A tyrosine on one of the target's strands lay where the binder's sheet and helix met the site together. The target was archaeal DNA-directed RNA polymerase subunit H, and its partner was a 67-residue minibinder.

Target sequence: MVSGVALTKAESFSHEFVPRHEILPKKEKEALLATLNVSLQLIPRIHKTDPAIATLGAEIGDIIKITRHDAKADTIEYTYYRAVVK

Starting binder: GKSVKIEMKYVEYEDGEIHLQVIIRLILSPGEEIVNLFVFPKPKSEKLLKAYLKEIDRLAKEILENN

Computed backbone of the complex, before any changes:
Amino acid sequence: MVSGVALTKAESFSHEFVPRHEILPKKEKEALLATLNVSLQLIPRIHKTDPAIATLGAEIGDIIKITRHDAKADTIEYTYYRAVVK
Amino acid sequence: GKSVKIEMKYVEYEDGEIHLQVIIRLILSPGEEIVNLFVFPKPKSEKLLKAYLKEIDRLAKEILENN
């Protein structure tokens, strides 16, 4: 009973349908905002507690780079961005 | 009232890689907007470019309807 629970827990944590989330380094964040000529508050938001980023150690004001990947044969991959808020 | 504007351009990155940069601006009212950036690798075929355009249209619709 106990070993079965541990095996399923360890094996199913990561799933290919979950988009990849990364914190942008400070220089890349600054370059992005400069390229778009926008302030951080014009960027769509994501809560610091969102399950997709809760383990990343993101802080309020960080920008999250999100990579969308579809596992189907005609896969489209692209990135988009969210600003971390409380 | 609200509307979307879509801008697309190819942008060369530092390593010579070219990407399609897509900016979808949601305009909620005068002076109030949300700026969505989407970055796609340069399409290597006309088929892939058409697929990108369909996804961009879907994203714009989703942005308009969900805000």

Every structure and binding outcome here was computed, and none was measured.

That tyrosine, target Y78, touched F38 and F40 on the binder's third strand and E55 and L59 on its helix. The third strand also made backbone hydrogen bonds, from V35 to target L42 and from V39 to target T79. Each mutant was built from and compared with the best design so far, called the reference, which at first was the starting binder.

With E33A and N36L present, the binder's hold on the target was predicted to loosen greatly. On the third strand, residue 33 only grazed target L42 in either form, and leucine 36 rested on target P44 as the asparagine had. Binder A51 lost contact with target I76. These small shifts did not explain so large a loss or show which replacement caused it.

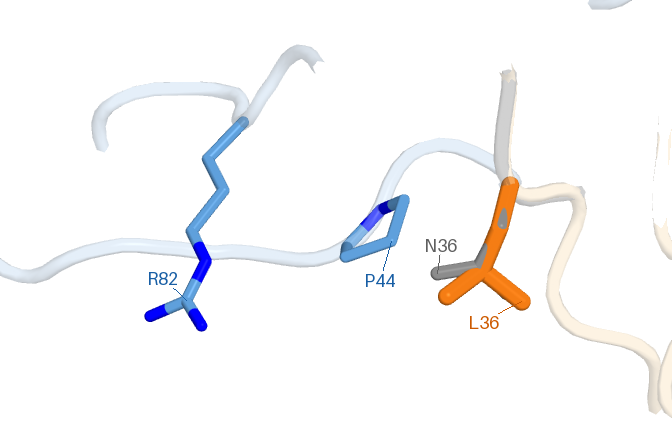
Binder replacement N36L near target P44 and R82, with the old side chain gray, the new one orange and target residues blue. The close-ups each come from a single predicted structure, whose polar contacts are dashed; only those that persist from model to model count as bonds in the text.

For the mutant carrying L37V and F38Y, predicted affinity was lower than for the reference. Binder L37 had reached from the third strand to target L32, L36 and Y81, whereas the shorter valine missed L32. Tyrosine 38 kept the phenylalanine's contacts with target Y78 and Y80, and binder N36 left target P44. Reduced hydrophobic reach was a plausible cause, though the added hydroxyl could also have contributed.

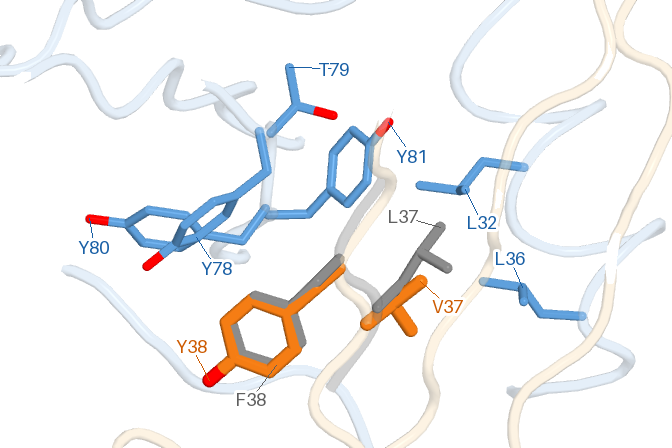
Binder L37V and F38Y with target L32, L36, Y78, Y80 and Y81.

When V35P was put into the binder, computed affinity fell. Proline still touched target V38 and added target L36, but the backbone hydrogen bond to target L42 disappeared, as did the contact between binder N36 and target P44. Proline has no amide hydrogen to donate and restricts the backbone, which probably suited this strand poorly.

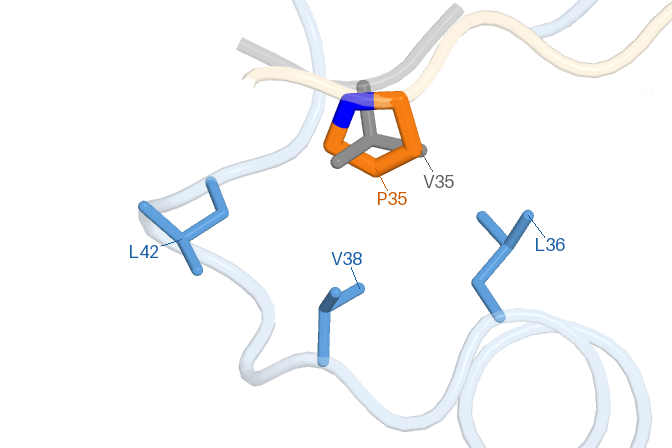
Binder V35P with target L36, V38 and L42.

Once F38H and F40D were in place, the binder's grip was expected to be far weaker. Both third-strand phenylalanines had lain against target Y78, and F38 also against Y80. The mutant could not be placed reliably on the target, so its contacts were unknown. Polar or charged side chains would plausibly cover this aromatic surface badly, but the two effects could not be separated.

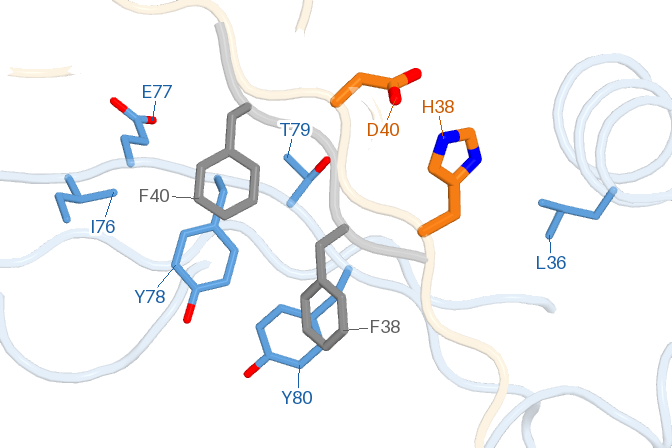
Binder F38H and F40D, laid onto the earlier design's pose, with target I76, Y78 and Y80.

The mutant combining E33N and E55V had higher predicted affinity and became the reference. Residue 33 still only brushed target L42. On the helix, E55 gave up a salt bridge to target R68 and its hydrogen bond and packing with Y78, while the valine settled against target D70 and I76. Binder R58, formerly near the like charge of target R68, now formed a salt bridge with D70 and lay along K72. This rearrangement may have outweighed the lost contacts of binder N36 with target P44 and binder A51 with target I76, although neither replacement was tested alone.

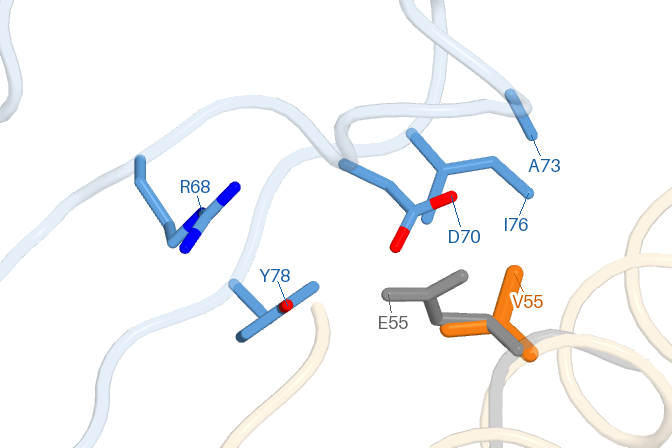
Binder E55V with target R68, D70, I76 and Y78.

When Q21E was added, predicted affinity rose, and the reference now carried Q21E, E33N and E55V. This second-strand position scarcely reached target T35 as either glutamine or glutamate. Binder N36 regained its contact with target P44, but the contacts offered no clear reason why the new negative charge helped.

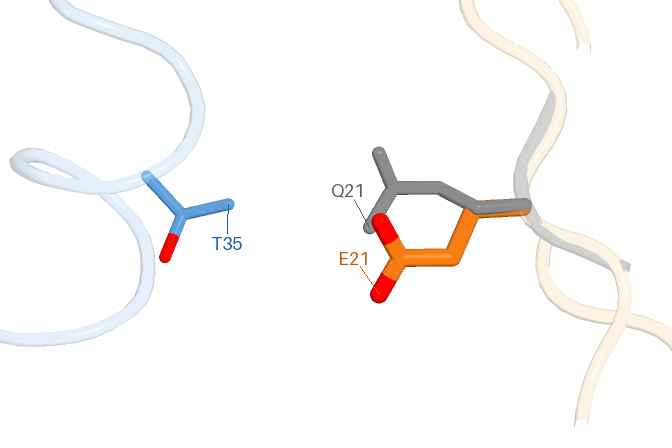
Binder Q21E with target T35.

With L48E present, the modelled hold on the target loosened. In the reference, this helix leucine leaned on target I76, but the glutamate found no steady partner. The likely cost was a lost hydrophobic contact, since a carboxylate favors water over the side of an isoleucine.

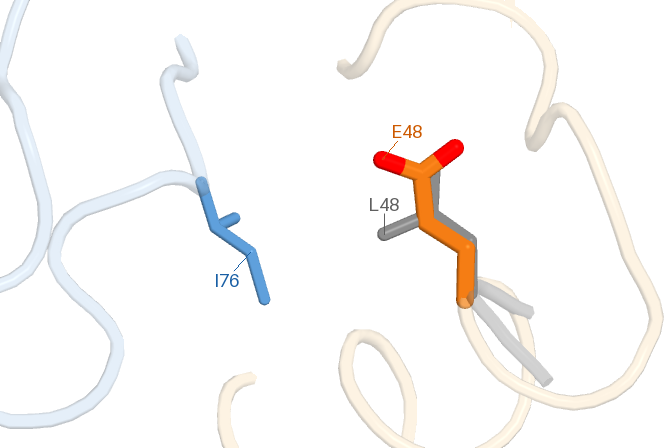
Binder L48E with target I76.

For mutant L28K, computed affinity was similar to that of the reference, and the replacement was not kept. Neither side chain at this second-strand position engaged the target steadily, which probably explained why a charge was tolerated. Binder V35 picked up a contact with target L36, to no evident benefit.

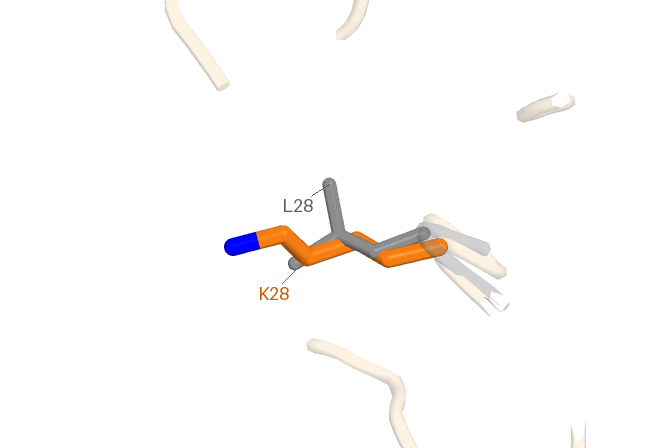
Binder L28K, with no target residue close enough to be drawn.

When V55Y was introduced, predicted affinity fell sharply. In the current reference the valine sat against target D70 and Y78. Tyrosine touched both, hydrogen-bonded to both and reached I76 as well, yet binder L59 lost its contact with Y78. The large ring may have crowded the helix away from its earlier fit, at a price the new hydrogen bonds could not repay.

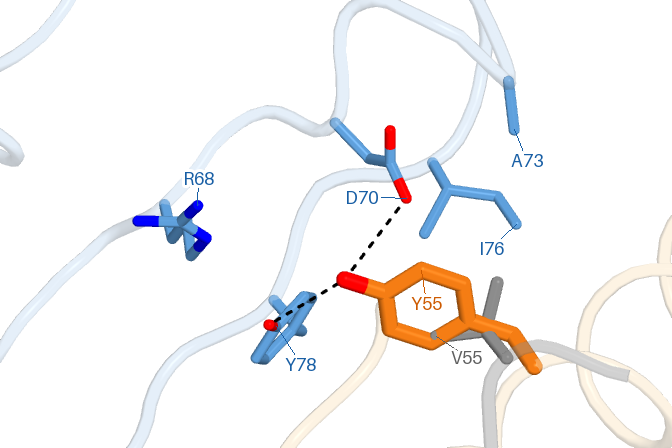
Binder V55Y with target D70, I76 and Y78.

With F40L in the third strand, the binder was expected to hold the target much more loosely. Phenylalanine had spanned target I76 and Y78, while leucine met only Y78. Because this replacement came alone and preserved nonpolar character, it suggested that the position needed the reach or flat face of the ring.

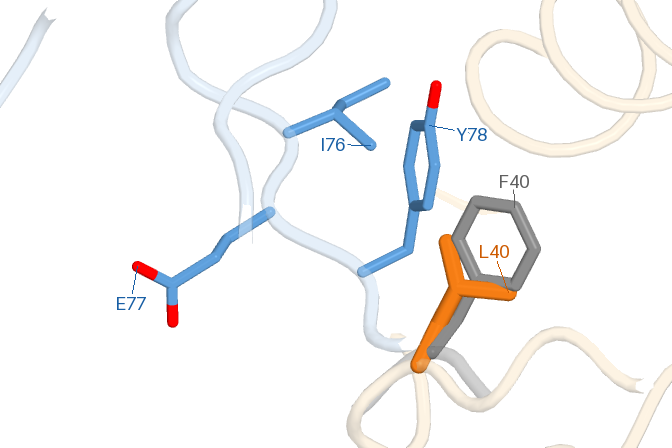
Binder F40L with target I76, E77 and Y78.

The mutant bearing L48E and A51E showed lower computed affinity than the reference. Glutamate 48 again let go of target I76, which residue 51, a helical turn away, only skimmed before and after. Binder V35 gained target L36. Since L48E alone had been unfavorable, there was no clear sign of a separate effect from A51E.

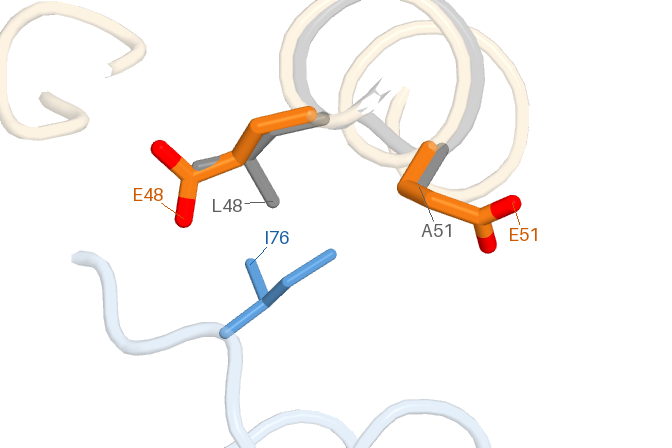
Binder L48E and A51E with target I76.

When M8I and E12I were put into the first strand, predicted affinity held about level, and neither was carried forward. These positions had no lasting contact with the target in either form, so the isoleucines presumably had nothing on it to cover. Binder V35 again added a contact with target L36.

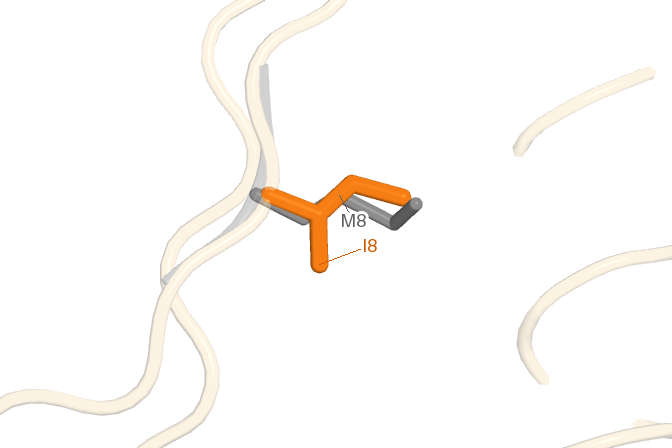
Binder M8I, with no target residue near enough to appear.

With R58Y on the helix, the predicted hold slackened greatly. Arginine had paired with target D70 and lain beside K72, whereas tyrosine made no stable contact, and binder V55 lost D70 too. A neutral, rigid ring apparently could not stand in for a long, flexible cation at this charged target loop.

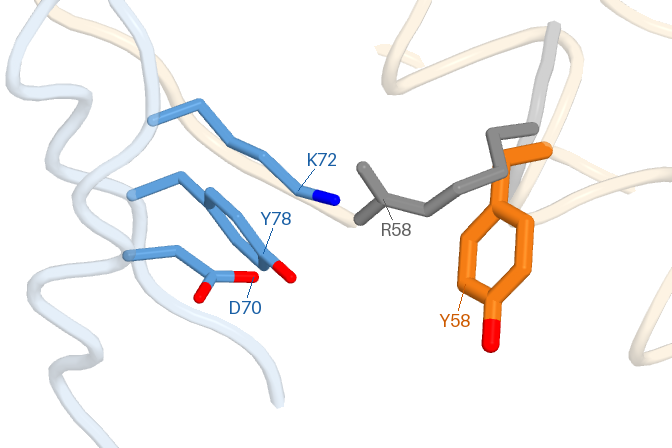
Binder R58Y with target D70, K72 and Y78.

For mutant R58E, modelled affinity was lower than the reference's. Reversing the charge produced a salt bridge with target K72 but placed a carboxylate near that of target D70. Partial compensation by the lysine could explain why glutamate cost less than tyrosine, while repulsion from the aspartate could explain why it still trailed arginine.

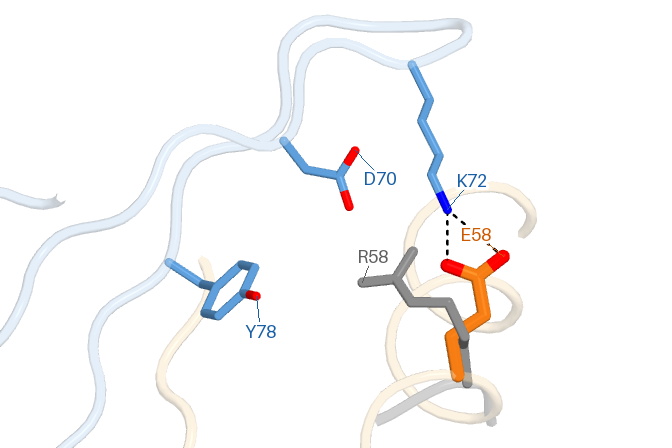
Binder R58E with target D70, K72 and Y78.

When F38L and V39T entered the third strand together, computed affinity dropped. Leucine 38 still met target Y78 and Y80, and threonine 39 kept the backbone bond to T79 while adding a hydrogen bond to Y81. Binder K9 and V11 gained contacts with target T35, and binder E21 with target L36, while binder N36 left target P44. These mostly added contacts did not explain the decline, which might have reflected the missing ring, the cost of burying a hydroxyl, or both.

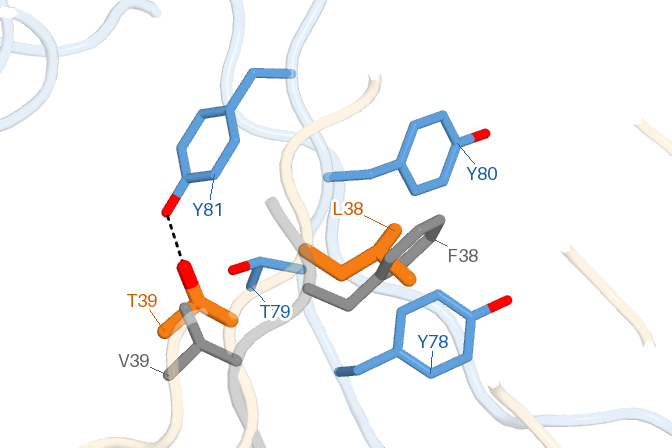
Binder F38L and V39T with target Y78, T79, Y80 and Y81.

With both V35P and V55I present, the binder's grip was predicted to weaken severely. Proline touched target L36, V38 and L42 but again forfeited the backbone bond to L42, and isoleucine 55 added target I76 to the valine's partners. Binder L37 shifted from target L36 to L32, binder R25 bonded to the backbone of target L36, binder N36 left target P44, and binder R58 neared the like charge of target K72. The broken strand bond probably contributed, but the isoleucine's share was unresolved.

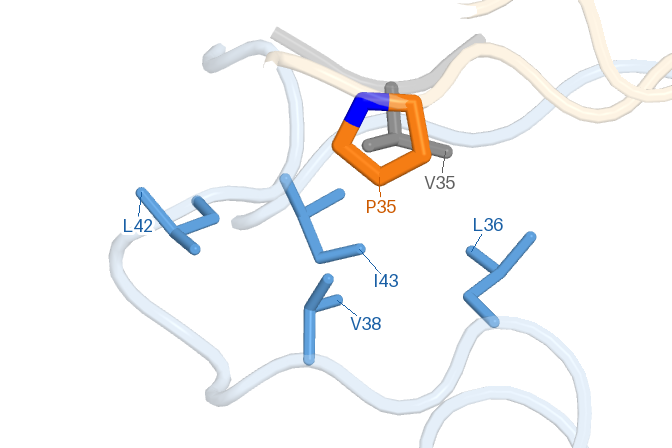
Binder V35P with target L36, V38, L42 and I43.

Mutant L37M had a predicted affinity similar to the reference's and was not adopted. The reference leucine by now touched only target L36 and Y81. Methionine kept both and extended to L32, while binder V35 gained target L36. A long, flexible nonpolar chain seemed an adequate substitute in this patch.

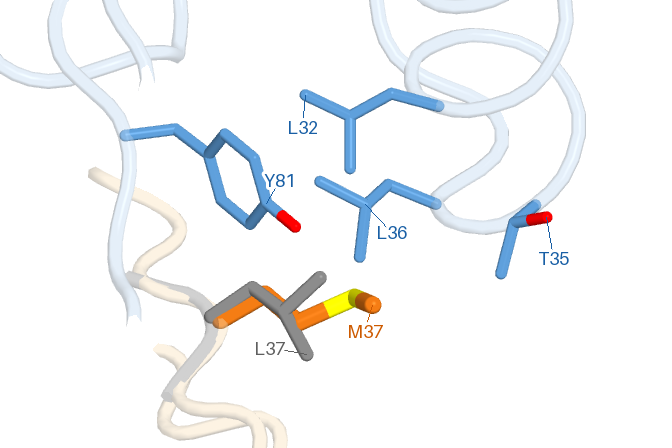
Binder L37M with target L32, T35, L36 and Y81.

When L37V and V55I were combined, expected affinity fell. Valine 37 retained target L36 and Y81, isoleucine 55 touched target D70, I76 and Y78, and binder N36 parted from target P44. Both mutants containing L37V had thus lost ground, hinting that a short, branched chain fitted less well, though each carried a second replacement.

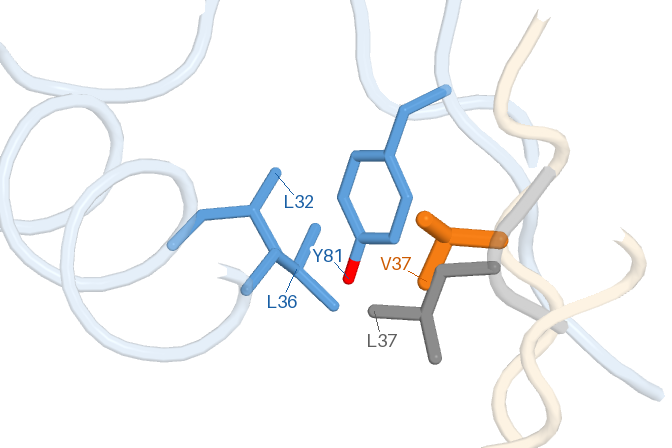
Binder L37V with target L32, L36 and Y81.

With Y52M present, the computed hold stayed about the same, and the reference was retained. Methionine lay against target I76 as the helix tyrosine had, and binder V35 gained target L36. Nonpolar contact appeared sufficient here, with no need for the ring or its hydroxyl.

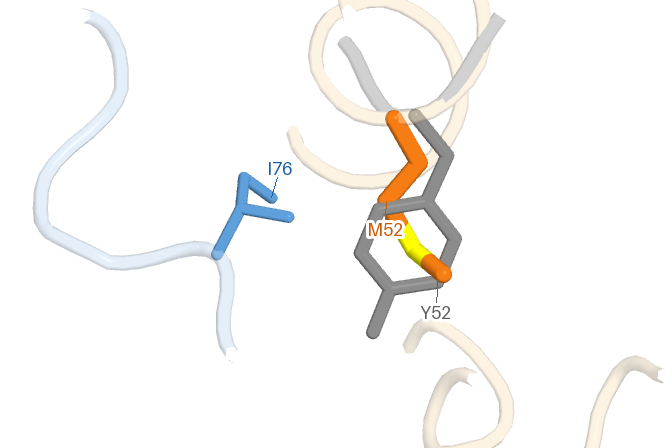
Binder Y52M with target I76.

The best design overall carried Q21E, E33N and E55V. It was predicted to bind better than the starting binder, and its interface was modelled with confidence.

Final binder: GKSVKIEMKYVEYEDGEIHLEVIIRLILSPGENIVNLFVFPKPKSEKLLKAYLKVIDRLAKEILENN

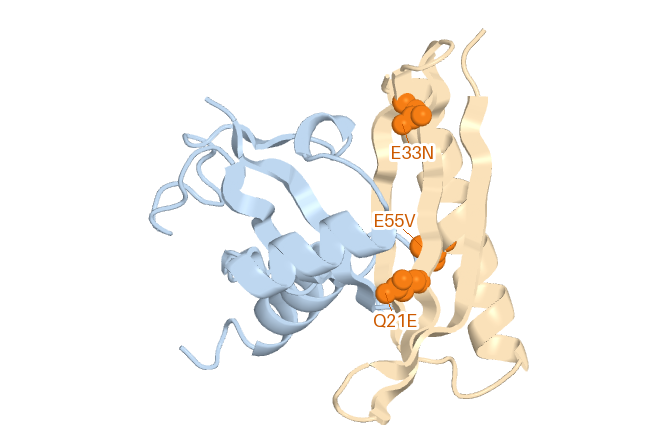
The whole final complex, with the target pale blue, the binder pale orange and the side chains from Q21E, E33N and E55V as orange spheres.

Against this target, the predictions favored a binder strand with backbone hydrogen bonds from positions 35 and 39 to target L42 and T79, and with large nonpolar side chains alongside. Leucine or methionine served at 37, against target L36 and Y81. Phenylalanine was preferred at 40, across target I76 and Y78, and less certainly at 38, which was never changed alone. On the binder's helix they favored leucine at 48 and tyrosine or methionine at 52 to cover target I76, a compact valine at 55 with L59 against target Y78, and arginine at 58 to pair with target D70. Glutamate at binder position 21 helped for reasons that remained unclear.

The changes to avoid in the binder, as predicted, were proline at 35, leucine at 40, glutamate at 48, a bulky tyrosine at 55 and loss of the positive charge at 58. The pairs F38H with F40D and E33A with N36L were also strongly disfavored. Extra contacts were no guarantee of tighter modelled binding, particularly when they came at the expense of the strand's backbone bonds or the packing around target Y78.